Side-chain swaps in a minibinder against a Burkholderia ketoacyl synthase domain

The surface covered by the binder comprised an exposed strand, a neighbouring group of helices with many nonpolar side chains, and the loops between them. It belonged to a beta-ketoacyl synthase N-terminal domain-containing protein from Burkholderia, and the sequence used may represent a single domain. Binding was never measured; all structures and outcomes below came from computational prediction.

Target sequence: MTRARSLDYATDHALDCIDARESSTANHAELPADIRGGAKQADPAVWPVLDTVWRLYSEHRARLDPHLEHVGMIHYGSAFPKRAARQVIDDVARSGRVSPLTFIHANAGAALSICCTRFGFRGPTLNLTMAAADAGRFADIAAARWLERGDARYLFVVAAEFDANEGVTAKTTLYARAACVAD

Starting binder, 70 residues: VDDDVVVVPTVVVDDDDDGYVLPTTTIVPRSAIEAPDAKITRFVVNHRGRRYRATIVEVGDDPLLFARAV

This is the structural model for those sequences.
């Protein structure tokens, strides 16, 4: 509990919260076909994340599109593509070989990478395969450095956790770099 | 680098026809990798001219894949 708030504190000092969305494996089915089709082999854990980021990007694209080189993303939480990773384990046991496509989609960073590819975000990225209680300090350090260097102007922060039924809940917040001087 | 974590490069999801894929870095708790009951599967994958040494660690029954380029 306490460590989740450290992420909020660091971003409050240097980033303004613009908007937020939440999604779950039960609720994500309404993505446009062109967004879904490019990720059709993706693990089910990816879809709530993709849904939240798509909804935020769609609402704020006028402000984001001029700055895609400085839109970064941090993804944290314990939800990762475990079904796809299980397939890799089975393939290794059966034949010792894994297809490159299966390997790609089993990666812990798959959700983050798919989002950045689909929406053209070219800013800095970080994936933390740990719950919010453990992730806060690494996310705070990365965000502070990216702001100081000018690497990010906007930041998507995704929290994805497994729920009790192997479903995934994703909560995504969009931040903008705080203005130092008002215009 | 924190002693409590392991930093691994994440294998980039490739989508040649629709854009580019950004590299990403993954940070993993050391306690998850070094748990005495962890199950470890190691393998090698060649993808687009790059060789990856990959590890899956099962934490409980939930497998986590990470990979390093060689």
């Amino acid at each position: 509990m306490t460590r989740a708030r450290s992420l909020d504190y660091a971003t409050d000092h240097a980033l303004d919260c613009i908007d937020a969305r939440e999604s779950s494996t039960a609720n994500h089915a309404e993505l446009p076909a062109d967004i879904r089709g490019g990720a059709k082999q993706a693990d089910p854990a990816v879809w709530p994340v993709l849904d939240t980021v798509w909804r935020l990007y769609s609402e704020h694209r006028a402000r984001l599109d001029p700055h895609l080189e400085h839109v970064g993303m941090i993804h944290y939480g314990s939800a990762f593509p475990k079904r796809a990773a299980r397939q890799v384990i089975d393939d290794v046991a059966r034949s010792g070989r894994v297809s490159p496509l299966t390997f790609i989609h089993a990666n812990a960073g798959a959700a983050l990478s798919i989002c950045c590819t689909r929406f053209g975000f070219r800013g800095p990225t970080l994936n933390l395969t740990m719950a919010a209680a453990d992730a806060g300090r690494f996310a705070d350090i990365a965000a502070a450095r990216w702001l100081e260097r000018g690497d990010a102007r906007y930041l998507f922060v995704v929290a994805a956790e497994f729920d009790a039924n192997e479903g995934v809940t994703a909560k995504t917040t969009l931040y903008a770099r705080a203005a130092c001087v008002a215009d | 680098v924190d002693d409590d974590v392991v930093v691994v490069p994440t294998v980039v999801v490739d989508d040649d026809d629709d854009g580019y894929v950004l590299p990403t870095t993954t940070i993993v708790p050391r306690s998850a990798i070094e748990a005495p009951d962890a199950k470890i599967t190691r393998f090698v994958v060649n993808h687009r001219g790059r060789r990856y040494r990959a590890t899956i660690v099962e934490v409980g029954d939930d497998p986590l894949l990470f990979a390093r380029a060689v």

In the starting model, the binder's second strand paired with the target strand running from Thr125 to Leu128. Its third, fourth and fifth strands covered the helical face around target Val88, Ile89 and Phe103. Each variant was built on the current lead, initially the starting design, and compared with it.

Swapping isoleucine 27 to threonine, in the binder's second strand, lowered predicted affinity. Ile27 had rested against target Leu126, Leu128, Met130 and Phe138. Threonine preserved the backbone hydrogen bonds to target Asn127 and Thr129, but of those nonpolar neighbours it reached only Leu128. A smaller, more polar side chain probably filled this hydrophobic patch less well.

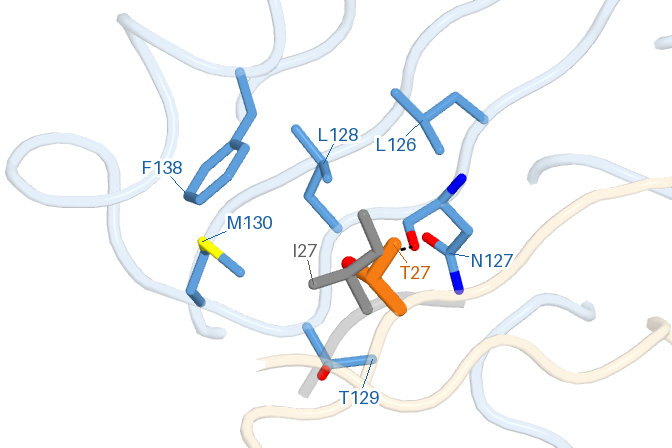
Isoleucine 27 to threonine near target Leu126, Leu128, Met130 and Phe138, with the old side chain gray, the new one orange and target residues blue. Each close-up shows one of several predicted models, with close polar atoms joined by dashes; the text goes by what most predictions agree on, which may be fewer bonds.

A variant combining isoleucine 27 to asparagine with proline 63 to leucine scored far below the current lead. No reliable binding arrangement emerged. In the fifth strand, binder Pro63 had lain against target Lys82, Ala85, Arg86 and Ile89. A polar amide in the hydrophobic patch at position 27 was a plausible cause, although this pair alone could not separate the swaps.

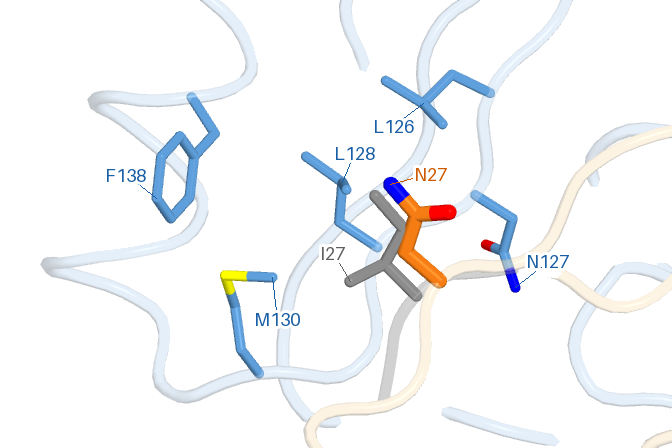
Isoleucine 27 to asparagine, with target Leu126, Leu128, Met130 and Phe138.

When aspartate 15 to asparagine was paired with proline 63 to leucine, computed binding was essentially unchanged. Binder Asp15, in a loop, had formed a salt bridge with target Arg118, whereas the neutral asparagine found no stable partner. Leu63 touched the same helical residues as proline. Its tolerance here suggested that Asn27 had been the main liability in the previous variant.

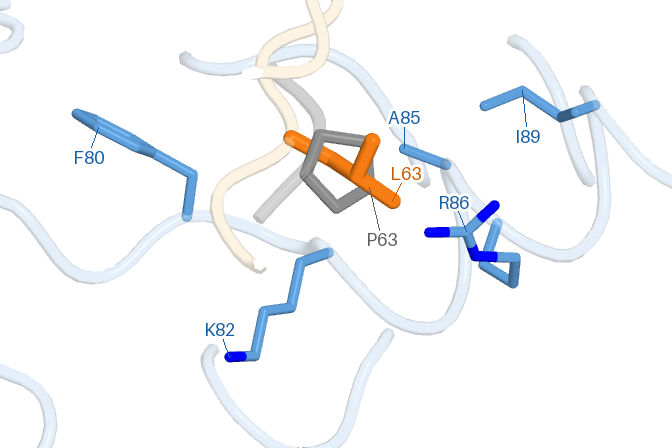
Proline 63 to leucine, with target Lys82, Ala85, Arg86 and Ile89.

With threonine 25 to serine and leucine 65 to isoleucine, the design was inferior by the score. Its position on the target became uncertain. Binder Thr25 had touched target Leu126 and paired its backbone with Asn127. Binder Leu65, in the fifth strand, had nestled among target Val88, Phe103, Ala106 and Asn107, with backbone hydrogen bonding to Ala108. Isoleucine branches closer to the backbone and may have fitted poorly, but serine's loss of a methyl group could also have mattered.

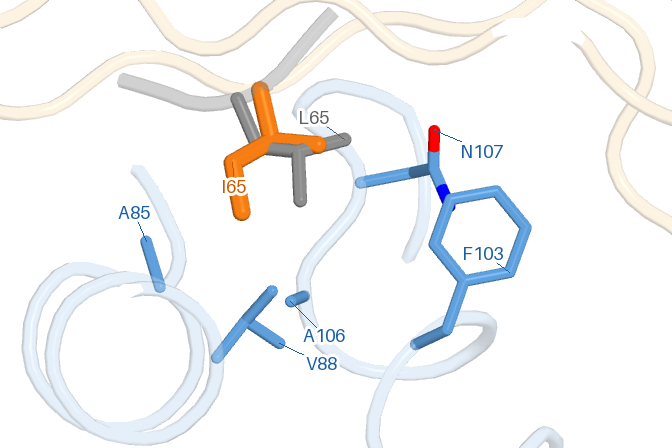
Leucine 65 to isoleucine, with target Val88, Phe103, Ala106 and Asn107.

Alanine 54 to tyrosine and glutamate 58 to serine, both in the fourth strand, together made the modelled interface deteriorate sharply. The binder could not be placed reliably. Its small Ala54 had sat against target Phe103, while its Glu58 had formed a salt bridge with target Arg86 and touched Ile89. Crowding by the new ring, loss of the charge pair, or both could have been responsible.

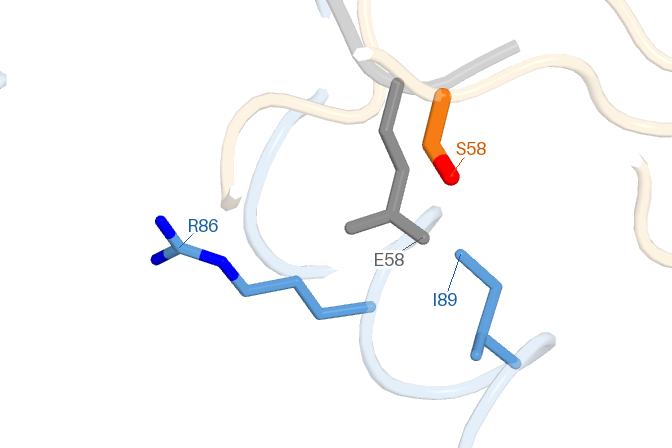
Glutamate 58 to serine, with target Arg86 and Ile89.

Computed binding went down when tyrosine 52, also in the fourth strand, was changed to alanine. Like tyrosine, alanine touched target Phe103, but a methyl group offers much less surface than an aromatic ring. Binder His47 also lost contact with target Ile104, suggesting that the ring had supported nearby packing.

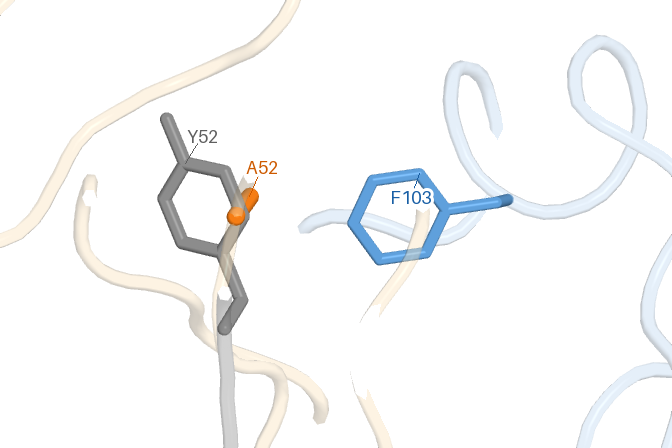
Tyrosine 52 to alanine, with target Phe103.

For tyrosine 52 to glycine, predicted affinity was much lower. The model gave no dependable placement. Glycine left no side chain to meet target Phe103, and its flexibility generally destabilizes strands. Either effect could explain why the decline exceeded that with alanine.

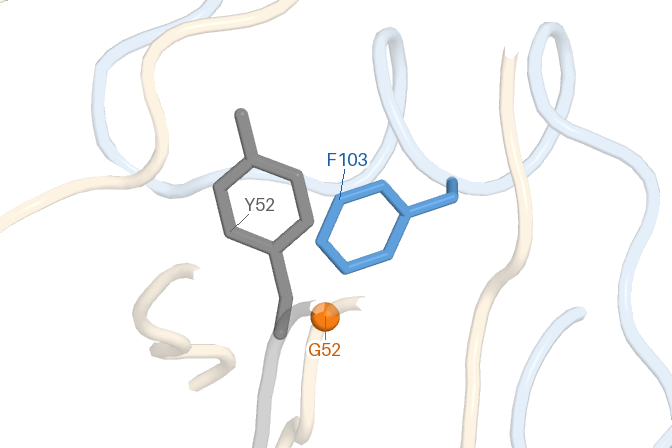
Tyrosine 52 to glycine, with target Phe103.

The combination of proline 29 to histidine and leucine 65 to glycine was markedly inferior by the score. No clear binding geometry was found. Binder Pro29, in the second strand, had contacted target Met130. Removing the Leu65 side chain would be expected to leave a gap between target Val88 and Phe103, though the histidine may have contributed too.

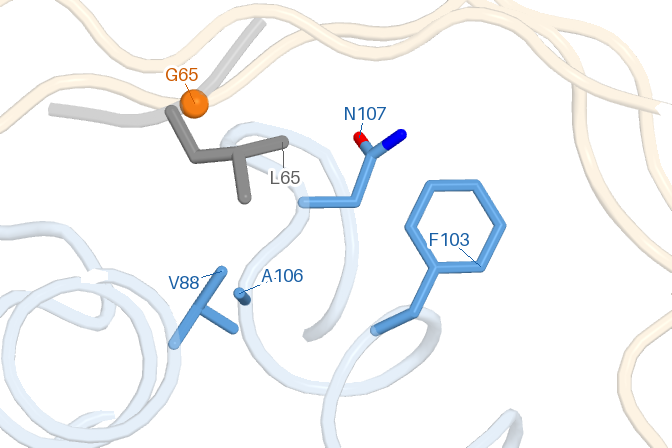
Leucine 65 to glycine, with target Val88, Phe103, Ala106 and Asn107.

Changing leucine 64 to glutamate along with leucine 65 to arginine sent computed binding steeply down. The arrangement of the complex was again uncertain. Binder Leu64 had lain against target Phe80, Ala108 and Thr129, so both swaps introduced charge at largely nonpolar sites. The cost of stripping water from charged groups was a likely explanation.

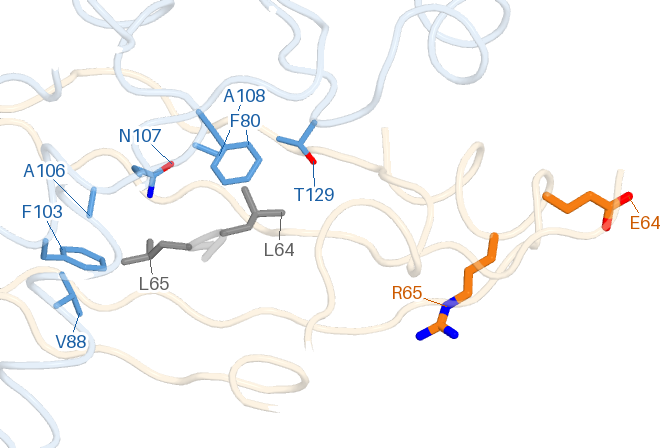
Leucine 64 to glutamate and leucine 65 to arginine, laid onto the earlier design's pose, with target Phe80, Val88, Phe103 and Thr129.

Isoleucine 56 to phenylalanine, in the fourth strand, scored well below the current lead. The prediction did not settle on a trustworthy complex. Binder Ile56 had fitted against target Val88 and Ile89. Because phenylalanine is also hydrophobic, the larger, rigid ring probably had the wrong size or shape for this space.

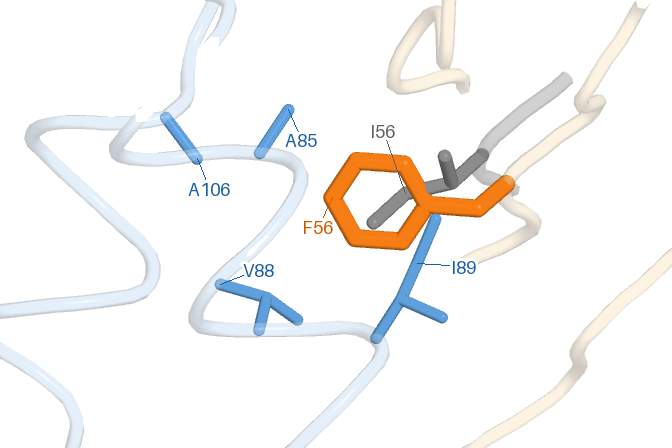
Isoleucine 56 to phenylalanine, with target Ala85, Val88, Ile89 and Ala106.

The modelled interface deteriorated with histidine 47 to tyrosine plus leucine 65 to lysine. In the third strand, Tyr47 retained histidine's contacts with target Pro100 and Ile104. Lys65 gave up leucine's nonpolar seat and its backbone bonding to target Ala108, and only grazed Phe80 and Thr129. This pointed to the lysine, although neither swap was tested alone.

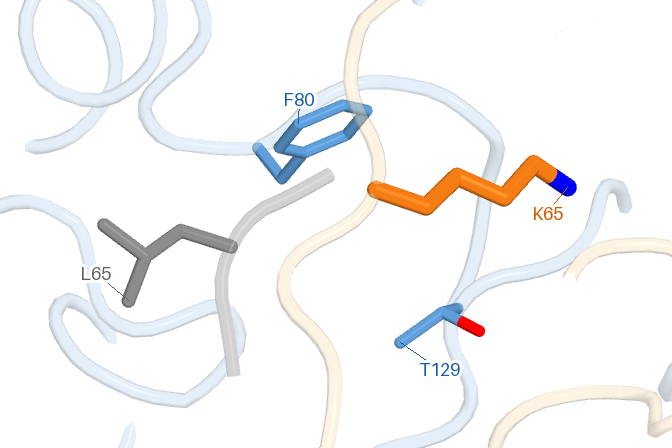
Leucine 65 to lysine, with the old binder laid onto the new pose near target Phe80 and Thr129.

Valine 5 to isoleucine, made together with isoleucine 27 to threonine, gave lower predicted affinity. In the first strand, Ile5 kept valine's contact with target Phe138 and extended to Met130. Thr27 again lost target Leu126, Met130 and Phe138. The extra reach at position 5 apparently did not compensate.

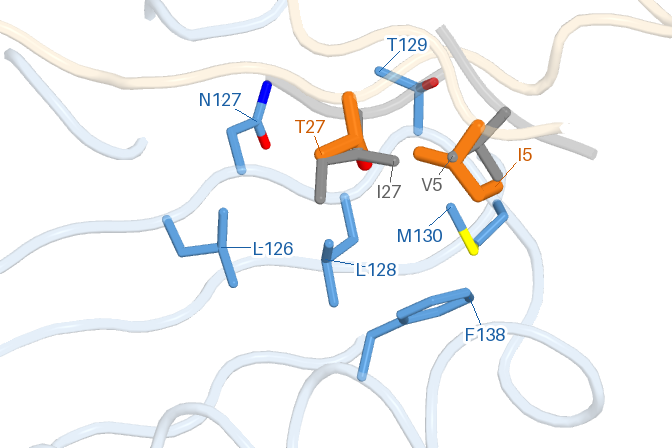
Isoleucine 27 to threonine and valine 5 to isoleucine, with target Leu126, Leu128, Met130 and Phe138.

Tyrosine 20 to glutamate with threonine 25 to valine scored level with the current lead. Binder Tyr20, in a loop, had touched and hydrogen-bonded to target Arg122; glutamate formed no lasting contact despite its complementary charge. Val25 maintained the contact with target Leu126 and the backbone pairing with Asn127. Neither the Tyr20 contact nor the Thr25 hydroxyl appeared essential.

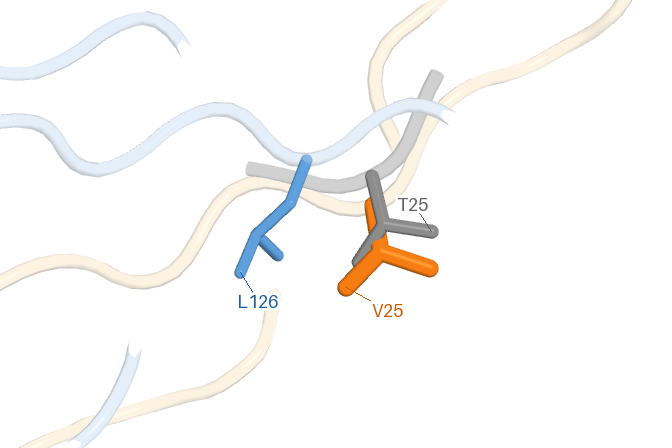
Threonine 25 to valine, with target Leu126.

Swapping valine 6 to leucine, in the first strand, raised predicted affinity, and this variant became the current lead. Neither side chain touched the target consistently. Elsewhere, binder Ile27 lost contact with target Phe138, and binder Asp61 lost its backbone hydrogen bond to target Arg86. The contacts did not explain the gain; an effect on the binder's own fold was possible.

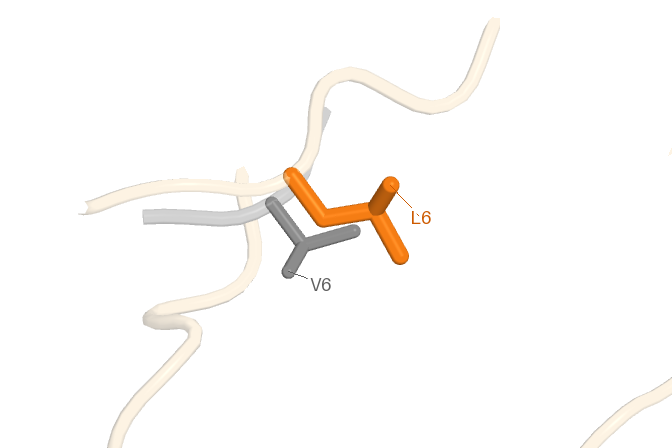
Valine 6 to leucine, with no target residue close enough to be drawn.

On the Leu6 background, isoleucine 27 to leucine left computed binding about where it was, and the swap was not retained. Leucine preserved the backbone bonds and the contacts with target Leu126 and Leu128, and also reached Phe138. Set against threonine and asparagine, this suggested that the site favored nonpolar bulk without requiring a particular branching pattern.

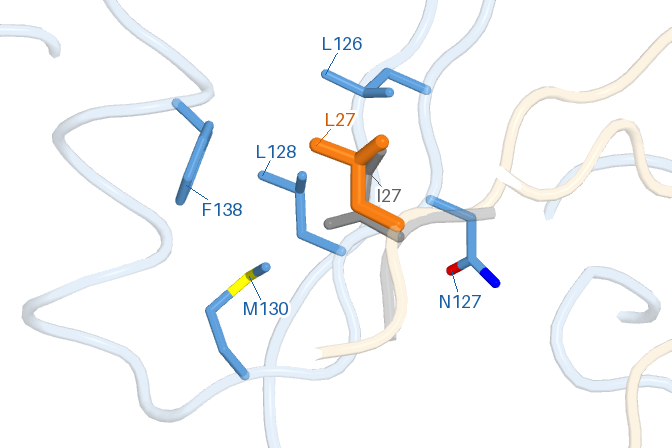
Isoleucine 27 to leucine, with target Leu126, Leu128 and Phe138.

Valine 21 to methionine and threonine 25 to arginine, both in the second strand, made little difference to the score and were not kept. Position 21 had no persistent target contact before or after. Arg25 still touched target Leu126 and paired with Asn127 through its backbone. Tolerance of both valine and arginine suggested that position 25 contributed mainly through its backbone, and made Ile65 the likelier culprit in the earlier pairing with Ser25.

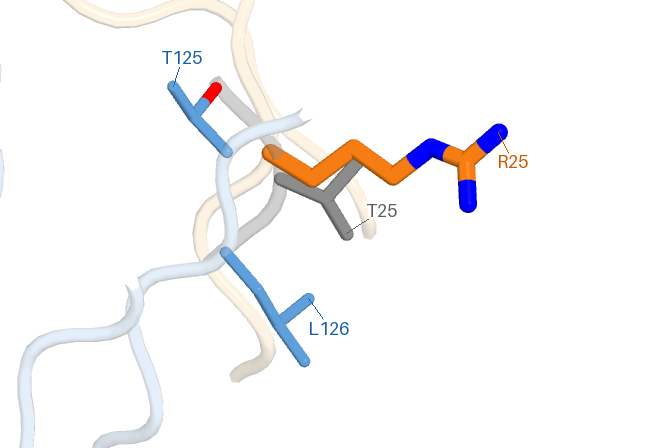
Threonine 25 to arginine, with target Thr125 and Leu126.

With leucine 22 to histidine and asparagine 46 to threonine, the modelled interface improved, and both swaps entered the current lead. In the second strand, His22 kept leucine's contacts with target Ser113 and Cys116 and added a hydrogen bond to Thr125. Position 46, in the third strand, only brushed target Pro100 with either side chain. Binder Thr24 gained a hydrogen bond to the backbone of target Thr125, while binder Thr26 lost one to target Asn127. Histidine plausibly suited this partly polar site, but its effect was not isolated.

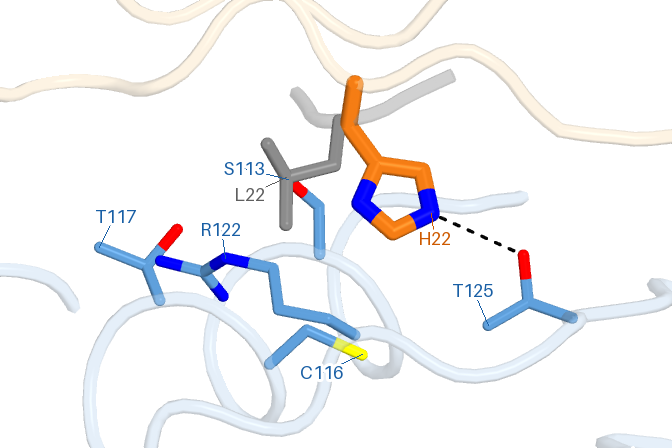
Leucine 22 to histidine, with target Ser113, Cys116 and Thr125.

The best design overall carried valine 6 to leucine, leucine 22 to histidine and asparagine 46 to threonine. It scored far above the starting design, and its interface was predicted with confidence.

Final binder: VDDDVLVVPTVVVDDDDDGYVHPTTTIVPRSAIEAPDAKITRFVVTHRGRRYRATIVEVGDDPLLFARAV

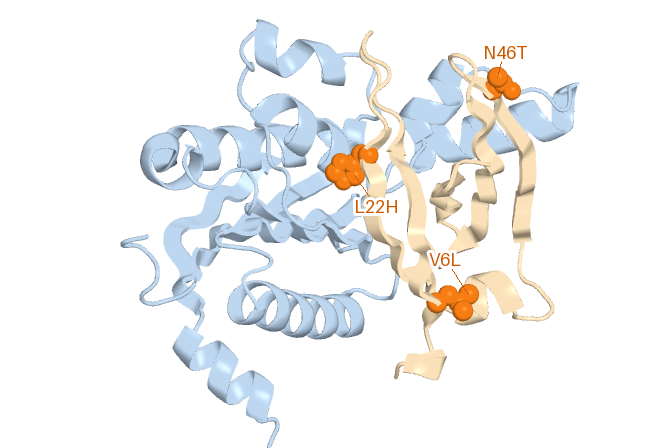
The final complex, with the target pale blue, the binder pale orange and side chains that differ from the start shown as orange spheres.

Overall, the predictions favored a binder that paired its backbone with target Asn127 and Thr129 and covered the adjacent nonpolar surfaces closely. They favored isoleucine or leucine at binder position 27 against target Leu126 and Leu128, isoleucine at 56 against Val88 and Ile89, and tyrosine at 52 against Phe103. Evidence from paired swaps also supported leucines at binder positions 64 and 65, a small residue at 54, glutamate at 58 opposite target Arg86, and histidine at 22 beside target Thr125. Binder Leu6 helped without a direct contact, while positions 15, 20, 21, 25 and 63 tolerated some change. The predictions disfavored polar side chains at 27, alanine or glycine at 52, a phenyl ring at 56, and every variant that disturbed Leu65, whether by changing its shape, removing its side chain or adding charge.